# Tuning a minibinder against a Salinimonas NTF2 family protein

The starting design is a 92-residue, three-helix minibinder. It sits against a nuclear transport factor 2 (NTF2) family protein from Salinimonas, covering a largely hydrophobic helical stretch near the end of the target chain and reaching nearby strands and loops.

Target sequence: MTHIERFCSIYRDLTKISSNDLRTIYTEDVEFIDPIQRHKGRDSVEAYFSKLNENARSCKFDITNTIPCDTNNDGVTAVLTWHMTLELNTPRKTIHLDGTTLLKEGASGFYYHRDYYDLGEMVYEHVPVVGWLVMKIKRKLAQ

Starting binder: GDDDDDEEKEEVLEEAVEIFEEAIEKLQDAVAEWEEEFASGDGDDEEIEEAVEKFIEALEKVVEVLDLFEDEEFKEMKDDVQTPLNTLKAFS

Predicted structure:
């Protein structure tokens, strides 16, 4: 089984990925990057994944495309596209997000994993809700 | 009395709004700078992490404000704020 085949078989629900699963796909010195933060080393990635369960019932990835890459692209060996469905514990809400992952493969696994997604879709869409909330509370206090 | 309680709640709300507005502006600036530096191959991830932490703190403050009100409508609004808060915590 190739590293990319194993990756795709494991990356179905992030809340169900074990530390052993991560050791089968990532090198010890992996760099794992997304728009929010950067993790250096497999231990940091394992801690990140174990923490995910505190906030989520499930975090499902539908990998829609797997695009293998040739040389001369800074070591990128595959580009994945996916649709994420995140089910929160509290409140009971479902979040959808589309994204792309760049992977760089070494002899023993991926040493580079980078997610691209619209951080504004996760954050900025909620700014008007707070403004509307402020207006509603001010109206109530003015009665 | 009622007037004193309302004034205290309004002051807490105004503080939360100031914290939130500053946090979202800082986050917007950090993300924009990161996208520019990322395209060039060099970004400052620490600045984005700090901005996300401040935004989480701001959302937590808004939730605290909502807990001061017993109205059912505000409980529903709390869910709307709690959703982005816990989504960001899941990825932080």
């Amino acid at each position: 089984m190739t590293h990319i085949e194993r990756f795709c078989s494991i990356y179905r629900d992030l809340t169900k990925i074990s530390s052993n699963d991560l050791r089968t796909i990532y090198t010890e010195d992996v760099e794992f990057i997304d728009p929010i933060q950067r993790h250096k080393g497999r231990d940091s990635v394992e801690a990140y994944f174990s923490k995910l369960n505190e906030n989520a019932r499930s975090c499902k990835f539908d990998i829609t495309n797997t695009i293998p890459c040739d040389t001369n692209n800074d070591g990128v060996t595959a580009v994945l596209t996916w649709h994420m469905t995140l089910e929160l514990n509290t409140p009971r809400k479902t979040i959808h997000l589309d994204g792309t992952t760049l992977l760089k493969e070494g002899a023993s696994g991926f040493y580079y994993h980078r997610d691209y997604y619209d951080l504004g879709e996760m954050v900025y869409e909620h700014v008007p809700v707070v403004g509307w909330l402020v207006m509603k509370i001010k109206r109530k206090l003015a009665q | 009395g009622d007037d004193d309680d309302d004034e205290e709640k309004e002051e807490v709300l105004e503080e939360a709004v100031e914290i939130f507005e500053e946090a979202i502006e800082k986050l917007q600036d950090a993300v924009a700078e990161w996208e520019e530096e990322f395209a060039s191959g060099d970004g400052d991830d620490e600045e984005i992490e700090e901005a996300v932490e401040k935004f989480i703190e701001a959302l937590e403050k808004v939730v605290e404000v909502l807990d001061l009100f017993e109205d059912e409508e505000f409980k529903e609004m709390k869910d709307d704020v709690q959703t982005p808060l816990n989504t960001l915590k899941a990825f932080s």

Binder helix 1 runs along target residues including Val123, Val127, Val134 and Ile137. Helix 2 meets target Ile36 and Arg38, while helix 3 stretches from target Lys136 and Lys140 to the target's Pro91 loop.

Every structure and every effect on binding here is a computational prediction, not a measurement. Each mutant is made from the best binder so far, called the reference, and compared with it.

## 1. E49V

Glu49, in binder helix 2, rests against target Gln37. Does the E49V mutant bind more tightly than the reference?

Result: No, predicted binding is essentially unchanged. Val49 keeps that contact and adds target Ile36, but the hydrophobic pairing apparently adds little. The reference stays.

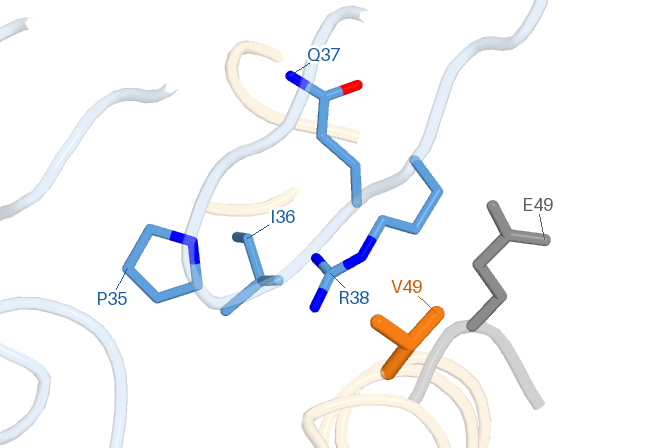
E49V near target Pro35, Ile36, Gln37 and Arg38, with the old side chain gray, the new one orange and target residues blue. Dashes in these pictures mark polar contacts in a single prediction; the text follows the consensus of the predictions, so the two can differ.

## 2. F38Y/D79V

Binder Phe38, in helix 1, touches target Tyr116, and binder Asp79, in helix 3, touches target Pro91. How does F38Y/D79V affect binding?

Result: Negligibly, by prediction. Tyr38 finds no stable partner, while Val79 still meets the target proline. Neither mutation is kept.

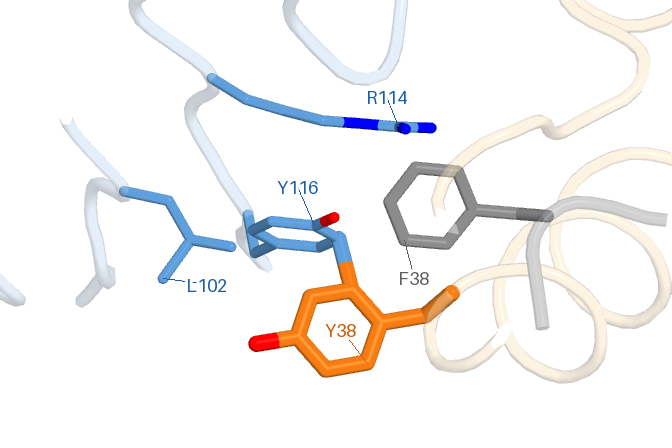
F38Y beside target Leu102, Arg114 and Tyr116.

## 3. F69R/A90R

Phe69, in a binder loop, leans on target Leu141. Ala90, in binder helix 3, grazes target Tyr48, Leu52 and Asn55. Should F69R/A90R help the binder engage?

Result: No, it is expected to hinder engagement severely and is dropped. No reliable bound arrangement emerges. Long, charged arginines may suit these partly hydrophobic surroundings poorly, though either could be responsible.

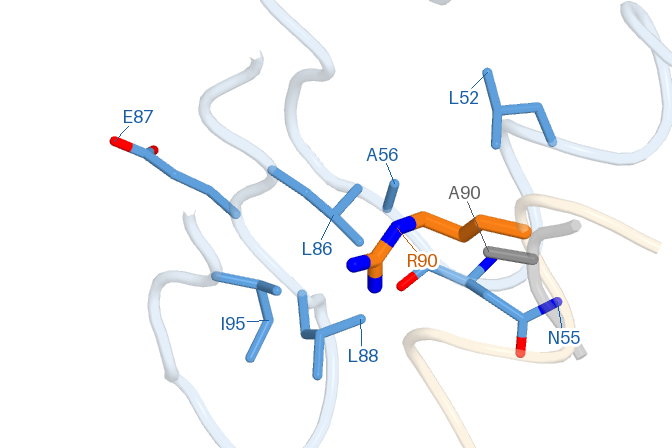
A90R overlaid on the earlier design's pose, near target Leu52, Asn55 and Leu86.

## 4. V17P/A90S

Val17, in binder helix 1, contacts target Val134, while binder Ala90 lies near target Leu52. What happens to binding with V17P/A90S?

Result: Predicted binding goes down, so the reference stands. The binder's placement becomes uncertain. Proline lacks the backbone hydrogen a helix needs, making it a plausible cause, but the serine is not tested separately.

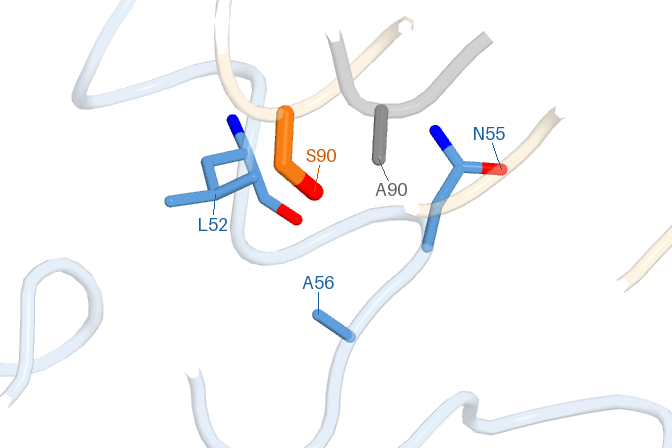
A90S laid onto the earlier design's pose, with target Leu52, Asn55 and Ala56.

## 5. L66Y/M77A

Leu66, in binder helix 2, just reaches target Ile137. Met77, in binder helix 3, lies against target Leu133 and Lys136. How does L66Y/M77A rate?

Result: Most likely neutral for predicted binding, and not kept. Tyr66 meets target Ile137 more fully, while Ala77 retains only target Leu133. The gain and loss may cancel.

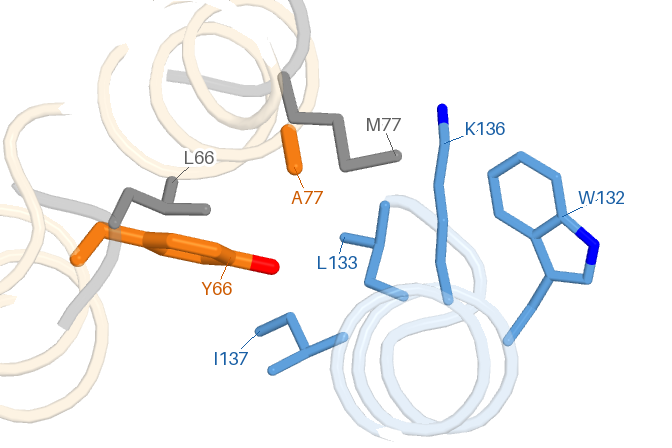
L66Y/M77A with target Trp132, Leu133, Lys136 and Ile137.

## 6. W34H/F38M

In binder helix 1, Trp34 touches target Pro35 and Phe38 touches target Tyr116. Does W34H/F38M bind more tightly than the reference?

Result: Yes, it is predicted to bind more tightly and becomes the reference. The contacts do not explain why: His34 has no consistent partner in this model, and Met38 only brushes target Arg114. Smaller side chains might let the helix settle more easily.

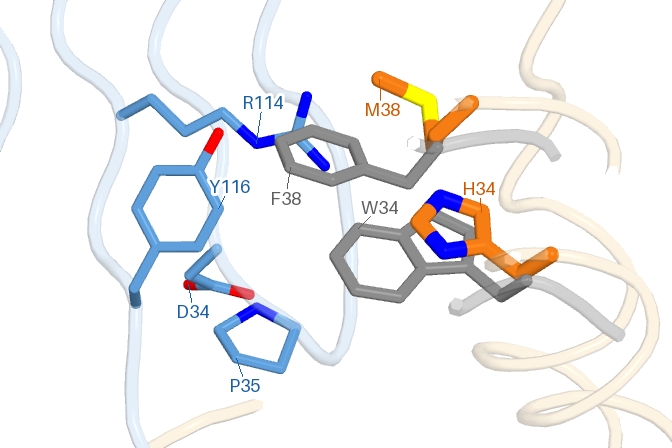
W34H/F38M near target Asp34, Pro35, Arg114 and Tyr116.

## 7. D71Q/K89F

Asp71, in a binder loop, forms a salt bridge with target Lys140. Lys89, in binder helix 3, skims target Asn55. What is the impact of D71Q/K89F?

Result: Strongly negative for predicted binding, and the pair is discarded. The binder cannot be placed with confidence. Neutral glutamine cannot form the salt bridge, which may matter, as may putting a phenyl ring beside a polar residue.

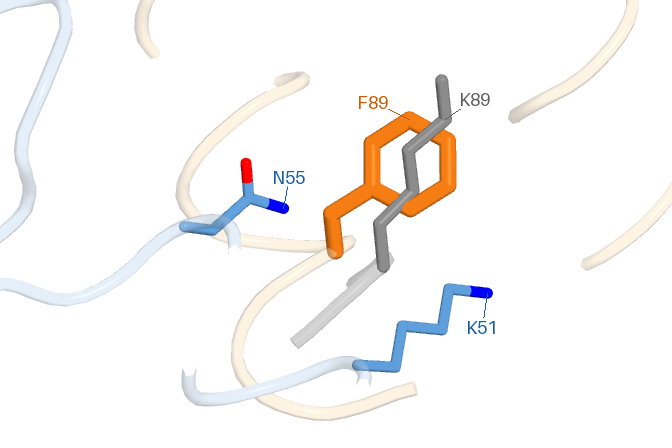
K89F beside target Lys51 and Asn55.

## 8. E10V/T83Q

Glu10, in binder helix 1, contacts target Leu141, and Thr83, in binder helix 3, contacts target Lys93. Would you expect E10V/T83Q to aid engagement?

Result: No, modelled engagement suffers greatly, and the reference stays. Without a dependable structure, the cause is unclear. Glutamine might crowd the target's loop, or valine might weaken the binder's helix.

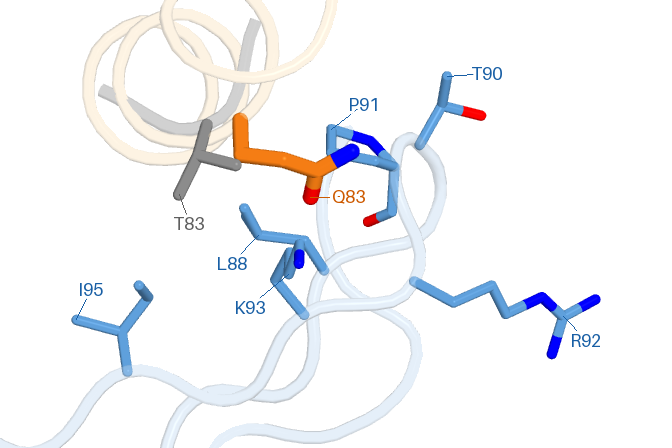
T83Q superimposed on the earlier design's pose, near target Thr90, Pro91 and Lys93.

## 9. Q82L

Gln82, in binder helix 3, sits against target Pro91. What happens to binding with Q82L?

Result: It is predicted to go up, and Q82L joins the reference. Leu82 keeps the same partner, although binder Thr83 loses touch with target Lys93. Leucine probably matches proline's nonpolar ring better than a polar amide does.

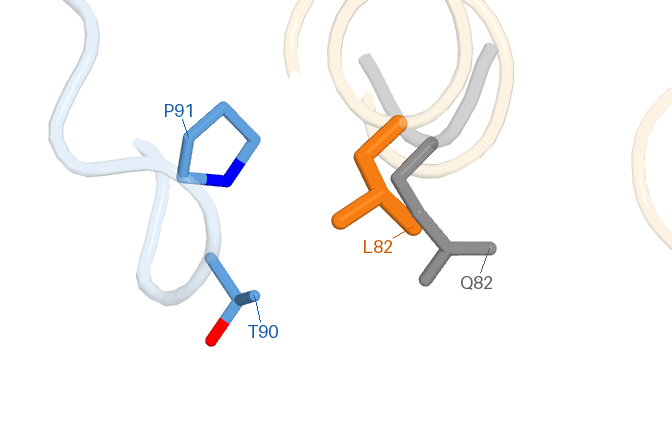
Q82L next to target Thr90 and Pro91.

## 10. L13F/V17M

In binder helix 1, Leu13 now contacts target Ile137, Lys138 and Leu141, while binder Val17 only grazes target Val134 and Lys138. How does L13F/V17M rate?

Result: Beneficial for predicted binding, and both mutations are carried forward. Phe13 covers target Leu133, Val134 and Ile137, and Met17 reaches target Val130, Leu133 and Val134. Together, the larger side chains seem to fit this hydrophobic helix face better.

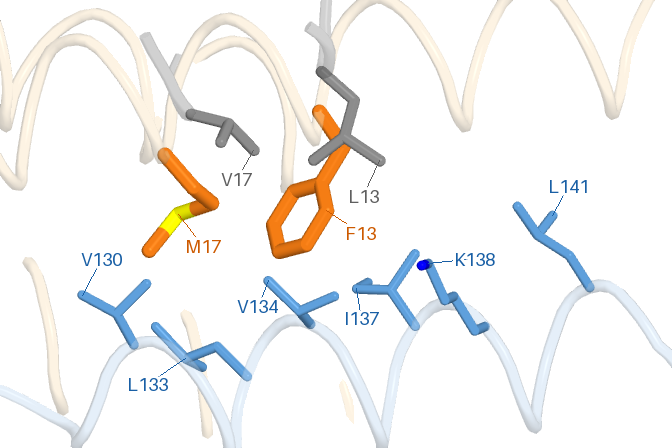
L13F/V17M with target Val130, Leu133, Val134, Ile137, Lys138 and Leu141.

## 11. V52I/M77T

Val52, in binder helix 2, touches target Ile36, and binder Met77 spans target Leu133, Lys136 and Ile137. Does V52I/M77T tighten binding?

Result: No, computed binding is weaker, and the pair is dropped. Ile52 keeps its partner. Thr77 hydrogen-bonds to target Lys136 but gives up the hydrophobic contacts, and binder Glu73 loses its salt bridge to that lysine. This looks like a poor trade, though the isoleucine may contribute too.

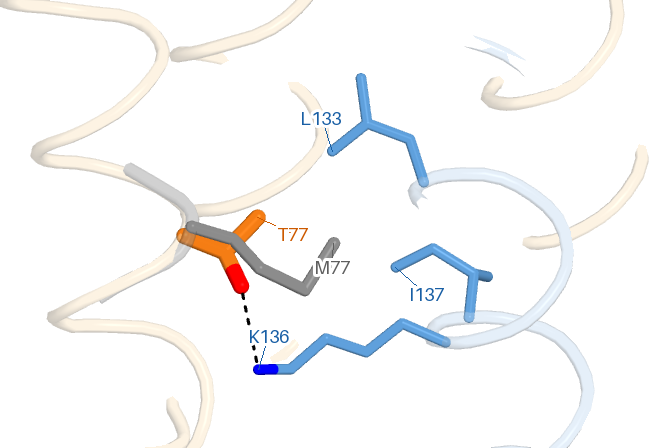
M77T beside target Leu133, Lys136 and Ile137.

## 12. F74E/K89V

Phe74, in binder helix 3, lies against target Ile137 and Lys140, while binder Lys89 lightly contacts target Asn55. How would you describe the impact of F74E/K89V?

Result: Very negative for predicted binding, so neither is kept. Glu74 retains target Lys140 but loses the isoleucine, and Val89 only skims target Lys51 and Asn55. Binder His34 also loses the hydrogen bonds it now makes to the target backbone in the reference. Replacing an aromatic ring with a charge beside hydrophobic surface is a plausible cause.

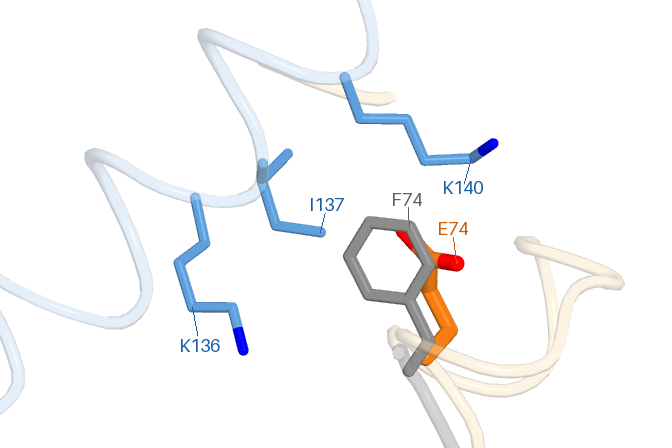
F74E with target Lys136, Ile137 and Lys140.

## 13. V52I/D79V

Binder Val52 and Asp79 contact target Ile36 and Pro91, respectively. Should V52I/D79V help the binder engage?

Result: No, it is predicted to hinder engagement badly and is set aside. Both contacts persist and Ile52 also reaches target Val123, but the binder shifts and its Glu14 loses a salt bridge to target Lys138. Both mutants containing V52I fare worse, hinting at crowding, although neither isolates it.

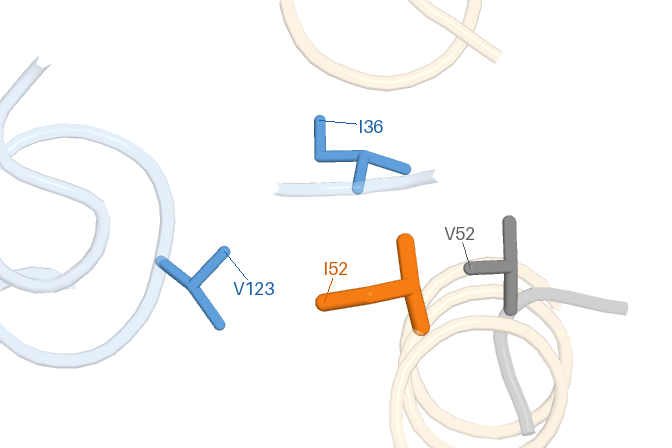
V52I with target Ile36 and Val123.

## 14. D79G

Binder Asp79, which touches target Pro91, now changes alone. What does D79G do to binding?

Result: Expected binding goes down, and the aspartate stays. Gly79 scarcely reaches the proline, and binder Asp80 loses target Pro128. Since valine is tolerated here in mutant 2, the problem may be glycine's missing side chain and flexibility more than the lost charge.

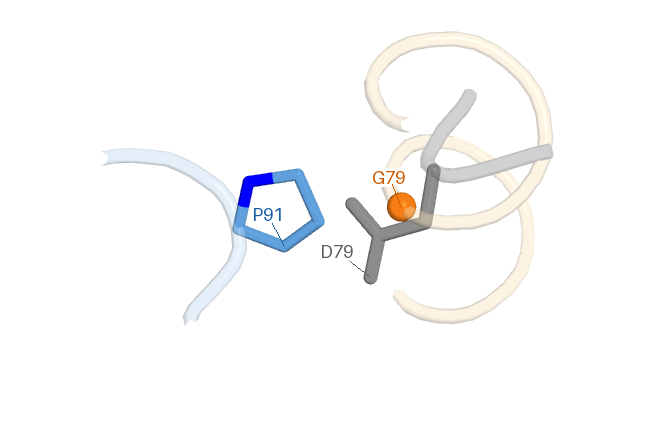
D79G beside target Pro91.

## 15. A90Y

Binder Ala90 makes only glancing contact with target Tyr48, Leu52 and Asn55. How does A90Y rate as a modification?

Result: Very harmful to predicted binding, and not kept. Tyr90 gains contact with target Leu52, Ala56, Cys59 and Leu86, but binder helix 1 rearranges its contacts, losing the salt bridge to target Lys138. Accommodating the ring may disturb the fit elsewhere.

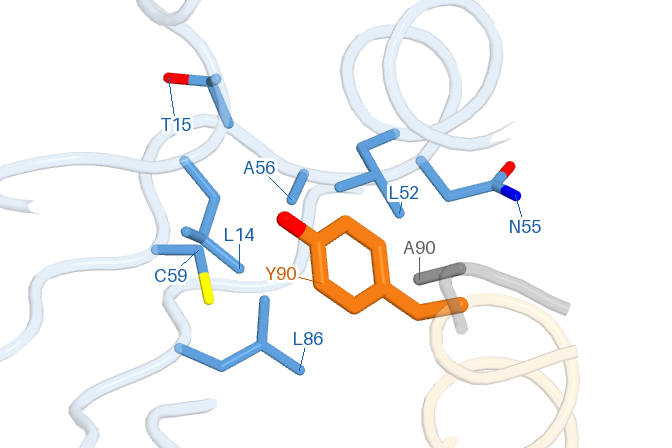
A90Y among target Leu52, Asn55, Ala56, Cys59 and Leu86.

## 16. E21V/D71S

Glu21, in binder helix 1, touches target Val130, and binder Asp71 pairs with target Lys140. Does E21V/D71S bind more tightly than the reference?

Result: No, predicted binding is much weaker, and the reference holds. Val21 keeps its contact, but Ser71 hardly reaches the lysine, and binder His34 loses target Gln37. As in mutant 7, the missing salt bridge is a suspect, though again a second mutation is present.

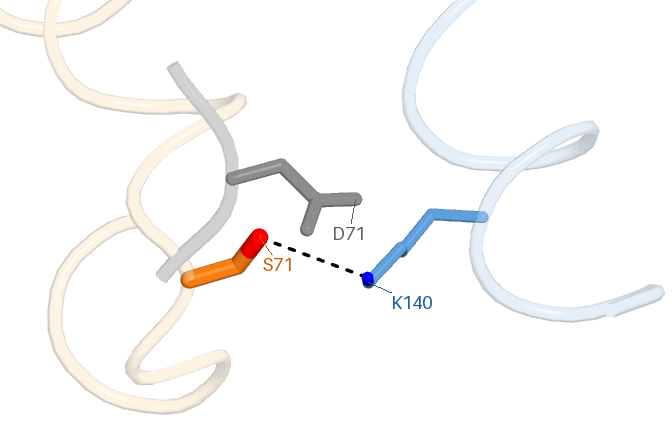
D71S beside target Lys140.

## 17. E10Y

Binder Glu10 now rests against target Lys138 and Leu141. What impact does E10Y have on binding?

Result: Most likely negligible, according to the prediction, so it is not adopted. Tyr10 keeps only the lysine contact, suggesting that this position has some latitude.

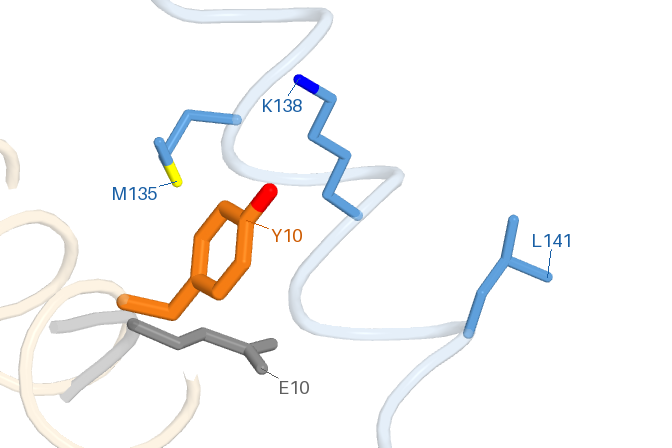
E10Y near target Met135, Lys138 and Leu141.

## The final design

The best design overall is mutant 10, carrying L13F/V17M/W34H/F38M/Q82L. Its predicted binding is far better than the starting design's, and its interface is modelled with confidence.

Final binder: GDDDDDEEKEEVFEEAMEIFEEAIEKLQDAVAEHEEEMASGDGDDEEIEEAVEKFIEALEKVVEVLDLFEDEEFKEMKDDVLTPLNTLKAFS

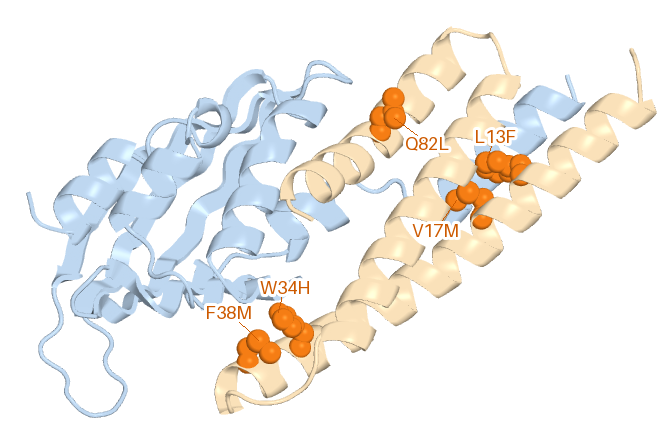
The whole final complex, with the target pale blue, the binder pale orange and side chains that differ from the start as orange spheres.

## What this target wants

The predictions favor broad hydrophobic cover of the target's helix from Val130 to Leu141, supplied by binder Phe13, Met17, Phe69, Phe74 and Met77. Acidic residues border that patch: binder Glu14, Asp71 and Glu73 pair with target Lys138, Lys140 and Lys136, respectively.

Against target Pro91, they favor leucine over glutamine at binder position 82. Near the target's strands, they prefer binder His34 and Met38 together over the original large aromatics, with the histidine ultimately hydrogen-bonding to the backbone of target Asp34 and Gln37. Binder Phe91, never mutated, nestles among target Leu52, Cys59, Met84, Leu86 and Met122.

The predictions argue directly against tyrosine at binder position 90 and glycine at 79. Paired mutations suggest, less firmly, keeping binder Val52, Thr83 and Lys89, and avoiding proline in helix 1, charges at 69 or 74, and loss of the acid at 71. Extra bulk appears to be favored only where it covers hydrophobic surface without unsettling the rest of the interface.